Redesigning a nanobody against a Listeria booriae DNA-binding protein

The target is a DNA-binding protein from Listeria booriae: MERDKVQQVLKEHILTTAEARAITNQSPQAFKNAVLEKRILPIYHHERVRLFWKEDVLKYAAEVKKRKAETFGDS

The starting nanobody, numbered sequentially along its chain, is: QVQLQESGGGVVGPGGSLRLACAFSGRTSNVFLIAWFRQTPGEERDFVAAIILKRGITSYGDFVEGRFTITRDNAKNTVNLQMNFLKPEDTADYYCAAVILEGIPSLLFYWGQGTQVTVSS

The predicted pose of the binder on its target:
């Protein structure tokens, strides 16, 4: 029970890579490159698992959207 | 690898206030969050509050209803629980726990010894 309650708190503020990609709307490779180039930094990386602050992912996603709009000139 | 000691419990009348403290020591740089739980005899532990240390993000159990505030003392490895408008139903042993993210999905919990809060008329 204690584990479940802590996990609920974590889910509200921390995302896995898959969850982060759903927000940024990026391919796996595009998101991997963003991490490698330090455009978004994980909280935790152990072996194949990465976690991200939800707040950081939302900020990064907004930057991606803004950059895409500027490149294509649509808004 | 983390030791915790609660303090600040006691006896108070209904509507009163108490301030609990959770001092943690040891390998504290790995502590991701501090949580408070409470337990009455014969029942499971109930979640009271948590704070994610690096971002100051807080969460509360539903029964708290805005009456408690969890904070961190940045100058010390101490997390406080300010408890206001206490009710007889808040009578319990209060425990703090340090939670470490260790090889997801694994969470490691380190527990304090508890501090008793008694609310009686």
């Amino acid at each position: 029970m204690e584990r479940d309650k802590v996990q609920q708190v974590l889910k509200e503020h921390i995302l896995t890579t898959a969850e982060a990609r759903a927000i940024t709307n990026q391919s796996p490779q595009a998101f991997k490159n963003a991490v490698l180039e330090k455009r978004i930094l994980p909280i935790y990386h152990h072996e194949r698992v990465r976690l991200f602050w939800k707040e950081d992912v939302l900020k990064y996603a907004a930057e991606v959207k803004k950059r895409k709009a500027e490149t294509f000139g649509d808004s | 690898q983390v030791q915790l000691q609660e303090s600040g419990g006691g006896v108070v009348g209904p509507g009163g206030s108490l301030r609990l403290a959770c001092a943690f020591s040891g390998r504290t740089s790995n502590v991701f969050l501090i949580a408070w739980f409470r337990q009455t005899p014969g029942e499971e532990r109930d979640f009271v509050a948590a704070i994610i240390l690096k971002r100051g993000i807080t969460s509360y159990g539903d029964f708290v209803e805005g009456r408690f505030t969890i904070t961190r003392d940045n100058a010390k490895n101490t997390v406080n629980l300010q408890m206001n408008f206490l009710k007889p139903e808040d009578t319990a042993d209060y425990y703090c726990a340090a939670v470490i993210l260790e090889g997801i999905p694994s969470l490691l919990f380190y527990w304090g010894q508890g501090t008793q809060v008694t609310v009686s008329s």

All structures and binding effects described here are computed estimates that only experiments could confirm.

Trial 1. What happens when the binder takes three swaps: serine 59 to valine, glutamate 102 to aspartate and isoleucine 104 to alanine?

Prediction: The design ranks lower, so the starting nanobody remains the current lead. Originally, Ser59 in CDR2 rests against target Val9, and Ile104 in CDR3 meets target Val49 and Leu51. The variant cannot be placed reliably on the target, so its contacts are unknown. Alanine offers less hydrophobic surface than isoleucine, a plausible cost, but any of the swaps could be responsible.

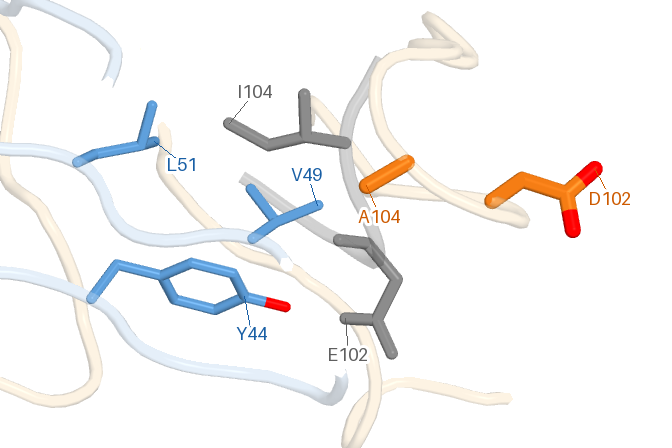
Isoleucine 104 to alanine and glutamate 102 to aspartate, with old side chains gray, new ones orange, and target Tyr44, Val49 and Leu51 blue. These views use one predicted model apiece and draw its polar contacts as dashes; the text goes by what most predictions agree on, which may be fewer bonds.

Trial 2. What is the effect of changing proline 105 to aspartate in CDR3?

Prediction: Predicted affinity increases, and this becomes the current lead. Both side chains only graze target Gln7, so direct contact does not explain the gain. Elsewhere, binder Leu33 now meets target Leu10, and binder Leu101 meets target Leu51. Removing proline's backbone constraint may let the loop settle differently.

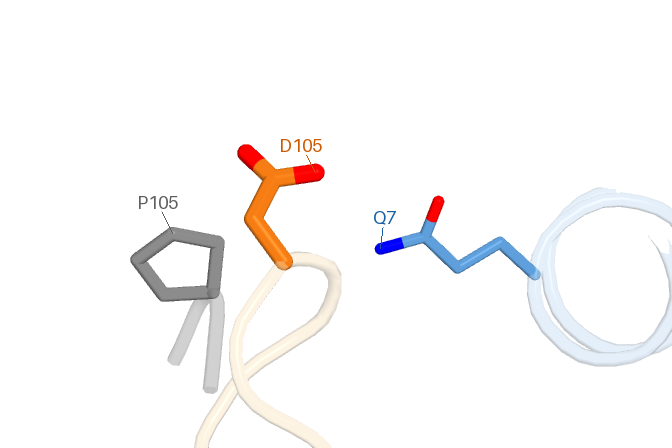
Proline 105 to aspartate, beside target Gln7.

Trial 3. How does the binder fare with leucine 101 to isoleucine and phenylalanine 109 to leucine, both in CDR3?

Prediction: The pair is predicted to weaken binding and is dropped. Ile101 keeps the contact with target Leu51 and adds Leu10. However, Phe109 lies against Glu2, Arg3 and Val6 on the target's first helix, which the smaller Leu109 scarcely reaches. The salt bridge from binder Arg55 to target Glu55 also disappears. Losing the ring may outweigh the added packing.

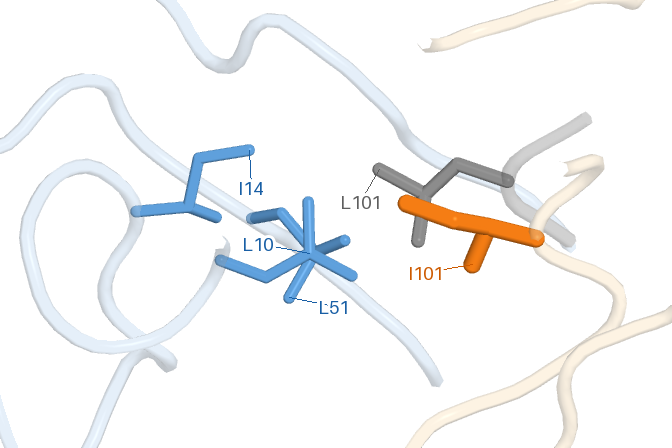
Leucine 101 to isoleucine, with target Leu10, Ile14 and Leu51.

Trial 4. What follows from swapping isoleucine 57 to tyrosine in CDR2?

Prediction: The swap is predicted to stabilize the complex and is carried forward. Like isoleucine, Tyr57 sits against target His13 and Trp53, but it also reaches target Glu55 and hydrogen bonds to it. Tyrosine seems suited to this spot, offering a ring to the aromatic neighbors and a hydroxyl to the carboxylate. The gain comes despite binder Leu101 losing its packing against target Leu51.

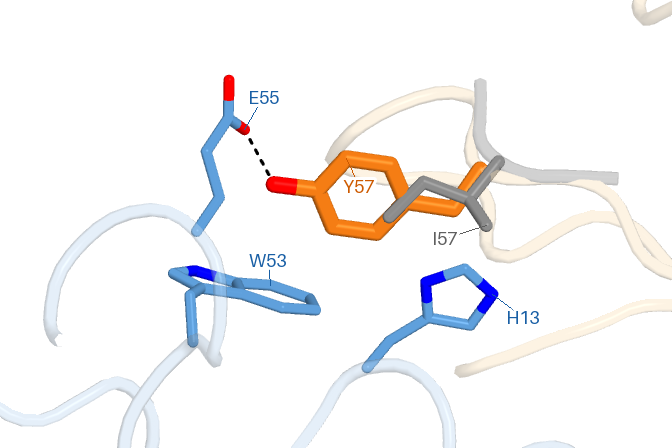
Isoleucine 57 to tyrosine, with target His13, Trp53 and Glu55.

Trial 5. What do two charge reversals in the binder do, lysine 54 to glutamate and glutamate 102 to arginine?

Prediction: This design ranks higher and takes over as the current lead. In CDR2, Glu54 settles against target Trp53, which lysine only brushes. In CDR3, position 102 trades a glancing contact with target Tyr44 for one with Val49, while binder Val99 loses contact with target Val6. Fuller coverage of the tryptophan may help, but neither swap can be credited separately.

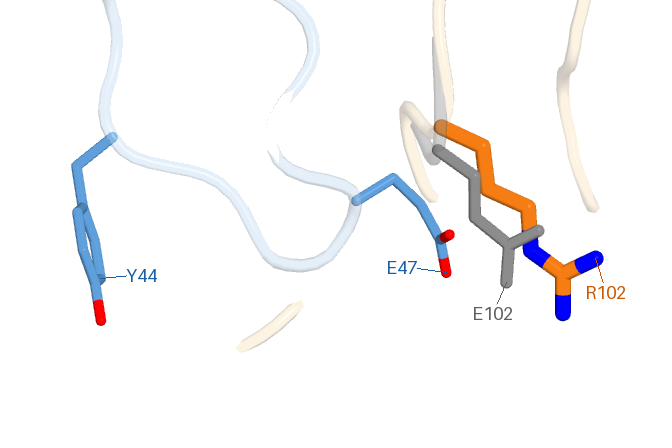
Glutamate 102 to arginine, with target Tyr44 and Glu47.

Trial 6. How does the complex respond to leucine 101 to methionine, aspartate 105 to tyrosine and serine 106 to asparagine, all in CDR3?

Prediction: Together they are predicted to strengthen binding, and all three are kept. Met101 lies against target Leu10 and Ile14, whereas leucine's partner is target Leu51. Tyr105 rests along target Gln7 and Lys11 and hydrogen bonds to the lysine, engaging a helix that aspartate hardly reaches. Asn106 merely skims target Glu47.

Binder Arg102 now packs against target His46 and uses its backbone to hydrogen bond with target His45 and the backbone of His46, although binder Ile104 gives up a backbone hydrogen bond to target Gln7. The whole of CDR3 seems to fit better between the target's helix and loop.

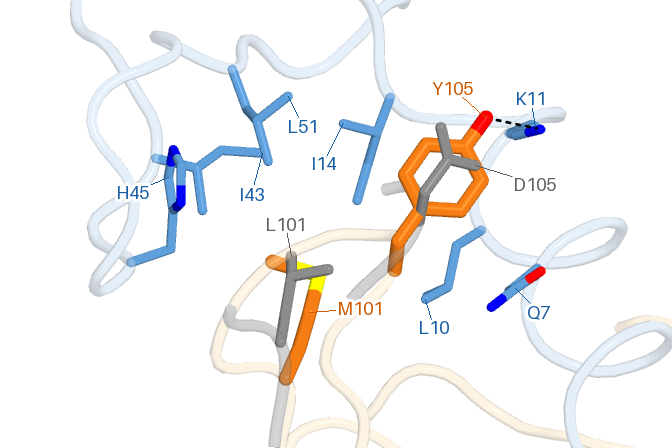
Leucine 101 to methionine and aspartate 105 to tyrosine, with target residues including Gln7, Leu10, Lys11 and Ile14.

Trial 7. What comes of changing the binder's serine 59 to glutamate and methionine 101 to tryptophan?

Prediction: Predicted affinity decreases sharply, and the current lead stands. Glu59 keeps serine's contact with target Val9 and gains a hydrogen bond to target His13, but it brings a negative charge close to target Glu12. Trp101 meets target Leu51 instead of Leu10 and Ile14, and binder Arg102 loses its backbone bonds to the target loop. Charge repulsion and a bulky ring displacing CDR3 are both plausible causes.

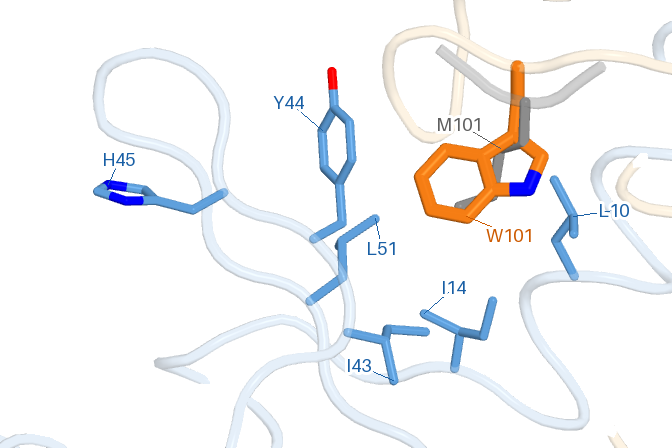
Methionine 101 to tryptophan, with target residues including Leu10, Ile14 and Leu51.

Trial 8. What if the binder's swaps are tyrosine 57 to methionine and arginine 102 to glutamine?

Prediction: The variant ranks far lower and is set aside. Met57 still covers target His13 and Trp53 but has no hydroxyl for target Glu55. Gln102 makes no lasting contact, giving up the hold on target His45 and His46, and binder Ile104 comes away from target Ile14 and Leu51. Glutamine has the same backbone as arginine, so the lost backbone bonds suggest that the loop has moved.

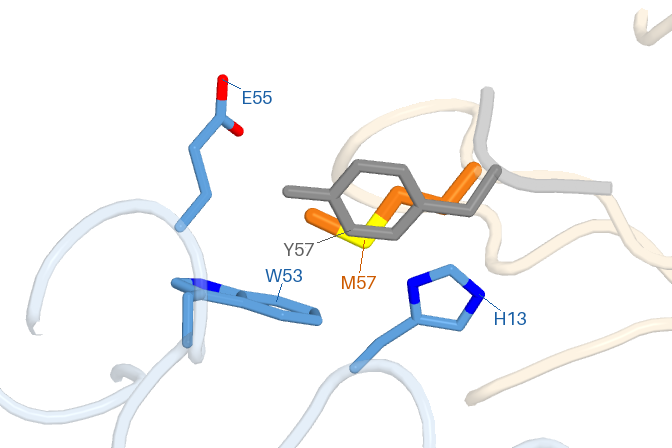
Tyrosine 57 to methionine, with target His13, Trp53 and Glu55.

Trial 9. What does phenylalanine 109 to tryptophan do near the end of CDR3?

Prediction: It is predicted to destabilize the complex, so phenylalanine stays. Trp109 retains contact with target Arg3 and Val6 but loses Glu2. Binder Phe37 and Phe47 gain contact with target Val6, while binder Leu33 parts from target Leu10 and binder Arg102 loses its bond to target His45. The larger ring appears to shift the interface. With trial 3, this suggests that phenylalanine is about the size this site accommodates.

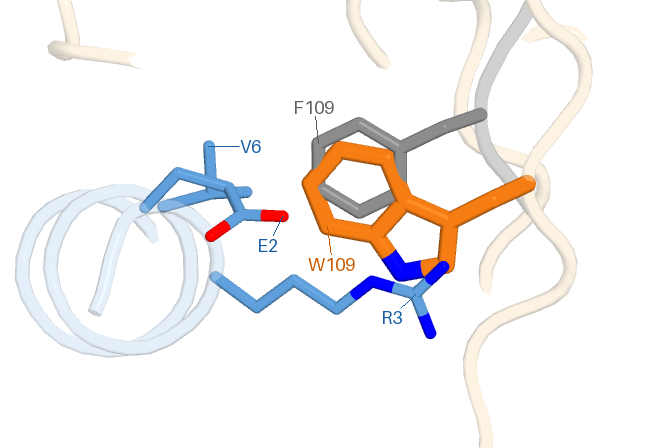
Phenylalanine 109 to tryptophan, with target Glu2, Arg3 and Val6.

Trial 10. Where does a design stand with arginine 102 to glutamine and isoleucine 104 to valine in CDR3?

Prediction: It ranks lower, and neither swap is kept. In the current lead, Ile104 nestles among target Leu10, Lys11, Ile14 and Leu51. Valine, one carbon smaller, only brushes target Val49. Gln102 again lacks the bonds to the target loop, and binder Tyr105 loses its hold on target Lys11. The losses suggest a broader loosening of CDR3, which either swap could cause.

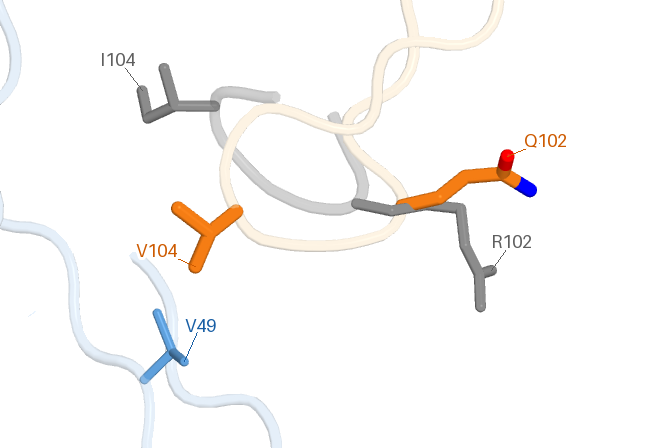
Isoleucine 104 to valine and arginine 102 to glutamine, with target Val49 and the old binder superimposed on the new pose.

Trial 11. How do isoleucine 52 to valine, serine 59 to threonine and methionine 101 to valine affect the binder?

Prediction: They are predicted to weaken binding greatly and are discarded. Val52 keeps target Trp53 but no longer reaches His13, and Val101 keeps target Leu10 but not Ile14. Binder Arg102 also loses its backbone bonds. Thr59 adds a hydrogen bond to target Glu12, which apparently cannot make up for shortening two hydrophobic side chains.

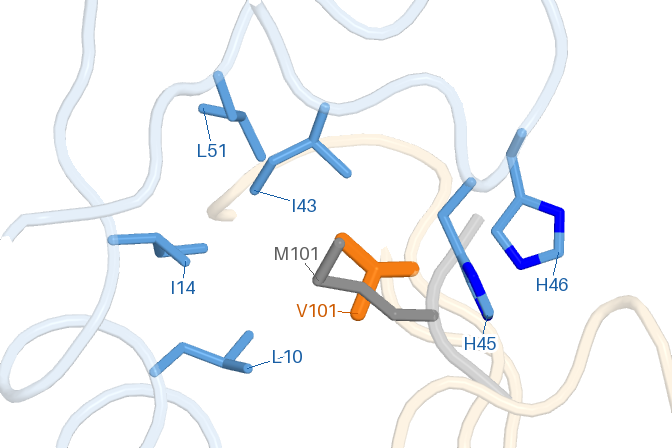
Methionine 101 to valine, with target residues including Leu10, Ile14 and His46.

Trial 12. What happens on changing the binder's tyrosine 57 to isoleucine, its starting residue?

Prediction: Predicted affinity decreases, so tyrosine remains. Ile57 preserves the packing against target His13 and Trp53 but loses the hydrogen bond to Glu55. Binder Ile52 also slips off target His13, while binder Asn106 gains a hydrogen bond to target Glu47. This mirrors trial 4 and supports the inference that tyrosine's reach to the carboxylate matters.

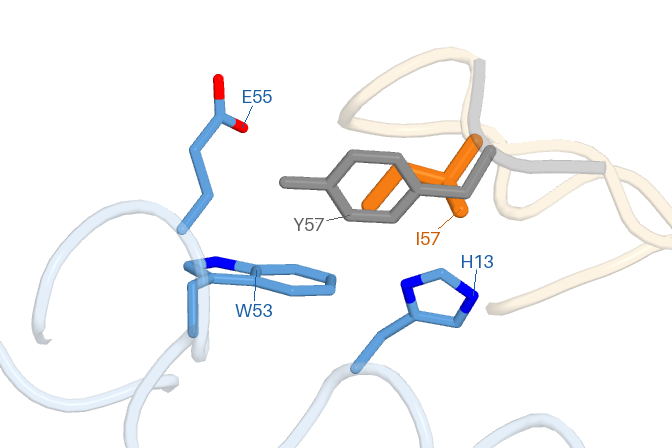
Tyrosine 57 to isoleucine, with target His13, Trp53 and Glu55.

Trial 13. What is the result of isoleucine 104 to serine in CDR3?

Prediction: The design ranks lower, leaving the current lead in place. Small, polar Ser104 leaves the patch formed by target Leu10, Lys11, Ile14 and Leu51 and just grazes Val49. Binder Met101 also loses target Leu10 and Ile14, although binder Gly103 gains a backbone hydrogen bond to target Tyr44. Position 104 seems to need hydrophobic bulk, consistent with the alanine and valine variants.

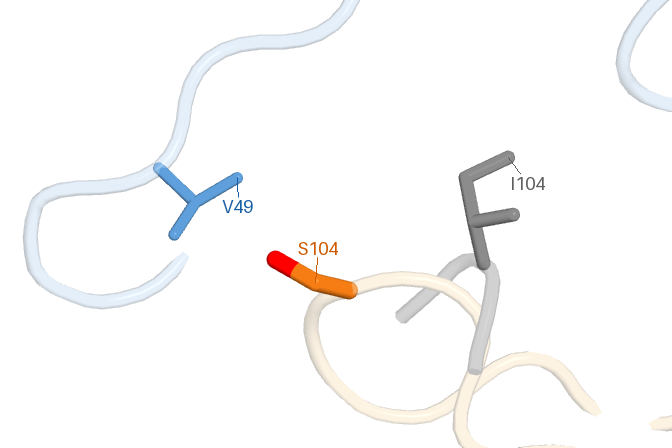
Isoleucine 104 to serine, with target Val49 and the old binder overlaid on the new pose.

Trial 14. How does isoleucine 52 to threonine in CDR2 play out?

Prediction: This swap is predicted to destabilize the complex severely and is not adopted. Ile52 spans target His13 and Trp53, whereas threonine, like valine earlier, reaches only the tryptophan. Binder Glu54 also leaves that ring, binder Arg55 loses its salt bridge to target Glu55, and binder Arg102 loses its backbone bond to target His46. Isoleucine's longer nonpolar side chain probably helps seat its CDR2 neighbors.

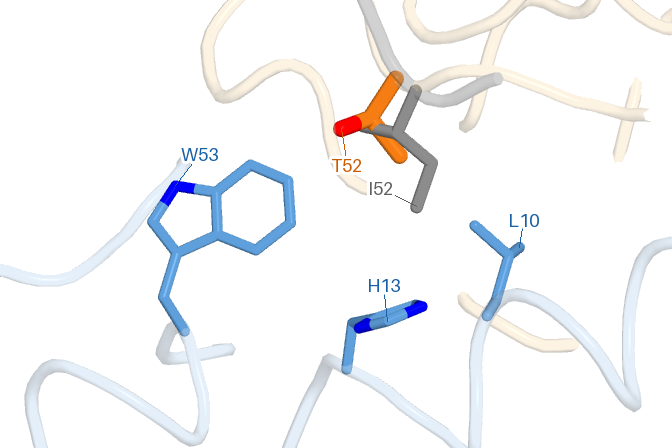
Isoleucine 52 to threonine, with target Leu10, His13 and Trp53.

Trial 15. What if the binder combines tyrosine 57 to arginine, methionine 101 to tyrosine and tyrosine 105 to phenylalanine?

Prediction: The combination ranks far lower, and none of it is retained. Arg57 keeps the packing on target His13 and Trp53 and forms a salt bridge with Glu55. Tyr101 meets target Leu10, Tyr44 and Leu51 but misses Ile14, and binder Arg102 loses its backbone bonds, as it does alongside Trp101. Lacking a hydroxyl, Phe105 loses target Lys11 and barely reaches Gln7. The CDR3 losses may outweigh the new salt bridge, though the swaps cannot be judged separately.

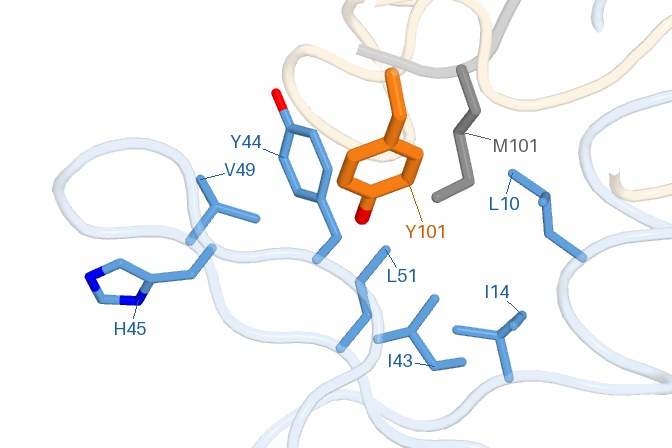
Methionine 101 to tyrosine, with target residues including Leu10, Ile14, Tyr44 and Leu51.

Trial 16. What do alanine 50 to arginine and serine 59 to threonine do in CDR2?

Prediction: Predicted affinity decreases steeply, and the current lead is unchanged. Ala50 and Ser59 both sit by target Val9. The variant docks differently, with Arg50 only skimming target Leu10 and Trp53, and Thr59 skimming target His13 and Trp53. A long, charged side chain probably fits poorly in alanine's place, although it is not tested alone.

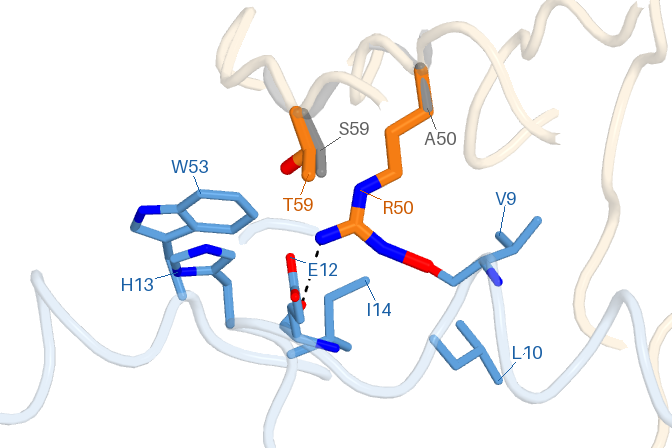
Alanine 50 to arginine and serine 59 to threonine near target Val9, Leu10, His13 and Trp53, with the old binder superimposed on the new pose.

The best design overall comes from trial 6. It ranks far higher than the starting nanobody, and its interface is modelled with confidence. It carries lysine 54 to glutamate, isoleucine 57 to tyrosine, leucine 101 to methionine, glutamate 102 to arginine, proline 105 to tyrosine (by way of aspartate) and serine 106 to asparagine.

Its sequence is: QVQLQESGGGVVGPGGSLRLACAFSGRTSNVFLIAWFRQTPGEERDFVAAIILERGYTSYGDFVEGRFTITRDNAKNTVNLQMNFLKPEDTADYYCAAVIMRGIYNLLFYWGQGTQVTVSS

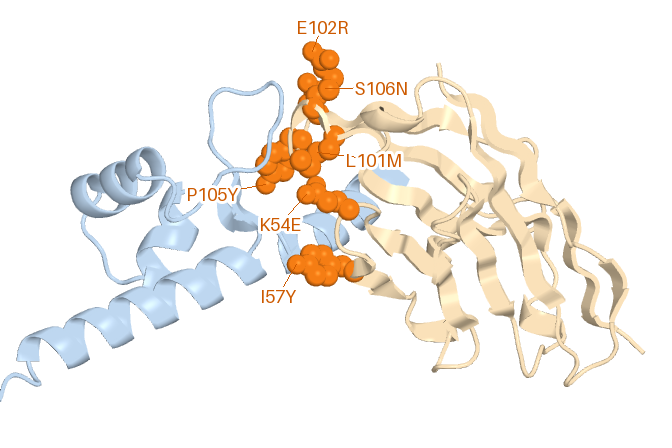
The whole final complex, with the target pale blue, the binder pale orange and side chains that differ from the start as orange spheres.

The predictions favor a binder that covers the target's hydrophobic surface at Val6, Leu10, Ile14, Leu51 and Trp53 and bonds to the polar groups around it. Single swaps give the firmest support to four binder residues: nonpolar Ile52 across target His13 and Trp53, Tyr57 with a ring and a hydrogen bond to target Glu55, bulky Ile104 in the hydrophobic patch, and aromatic Phe109 on the first helix.

On the evidence of combined swaps, the predictions also favor flexible Met101 reaching target Leu10 and Ile14, Arg102 lying along target His45 and His46, and Tyr105 bonding to target Lys11. The favored design retains binder Phe32, Leu33 and Leu107 against target Leu10, and binder Arg55 paired with target Glu55 and Asp56.

In the binder, the predictions argue against smaller or polar residues at 52 and 104 and against resizing the side chain at 109. More tentatively, they disfavor aromatic or beta-branched residues at 101, a large charged residue at 50, and replacing the small Ser59, particularly with a negative charge beside target Glu12.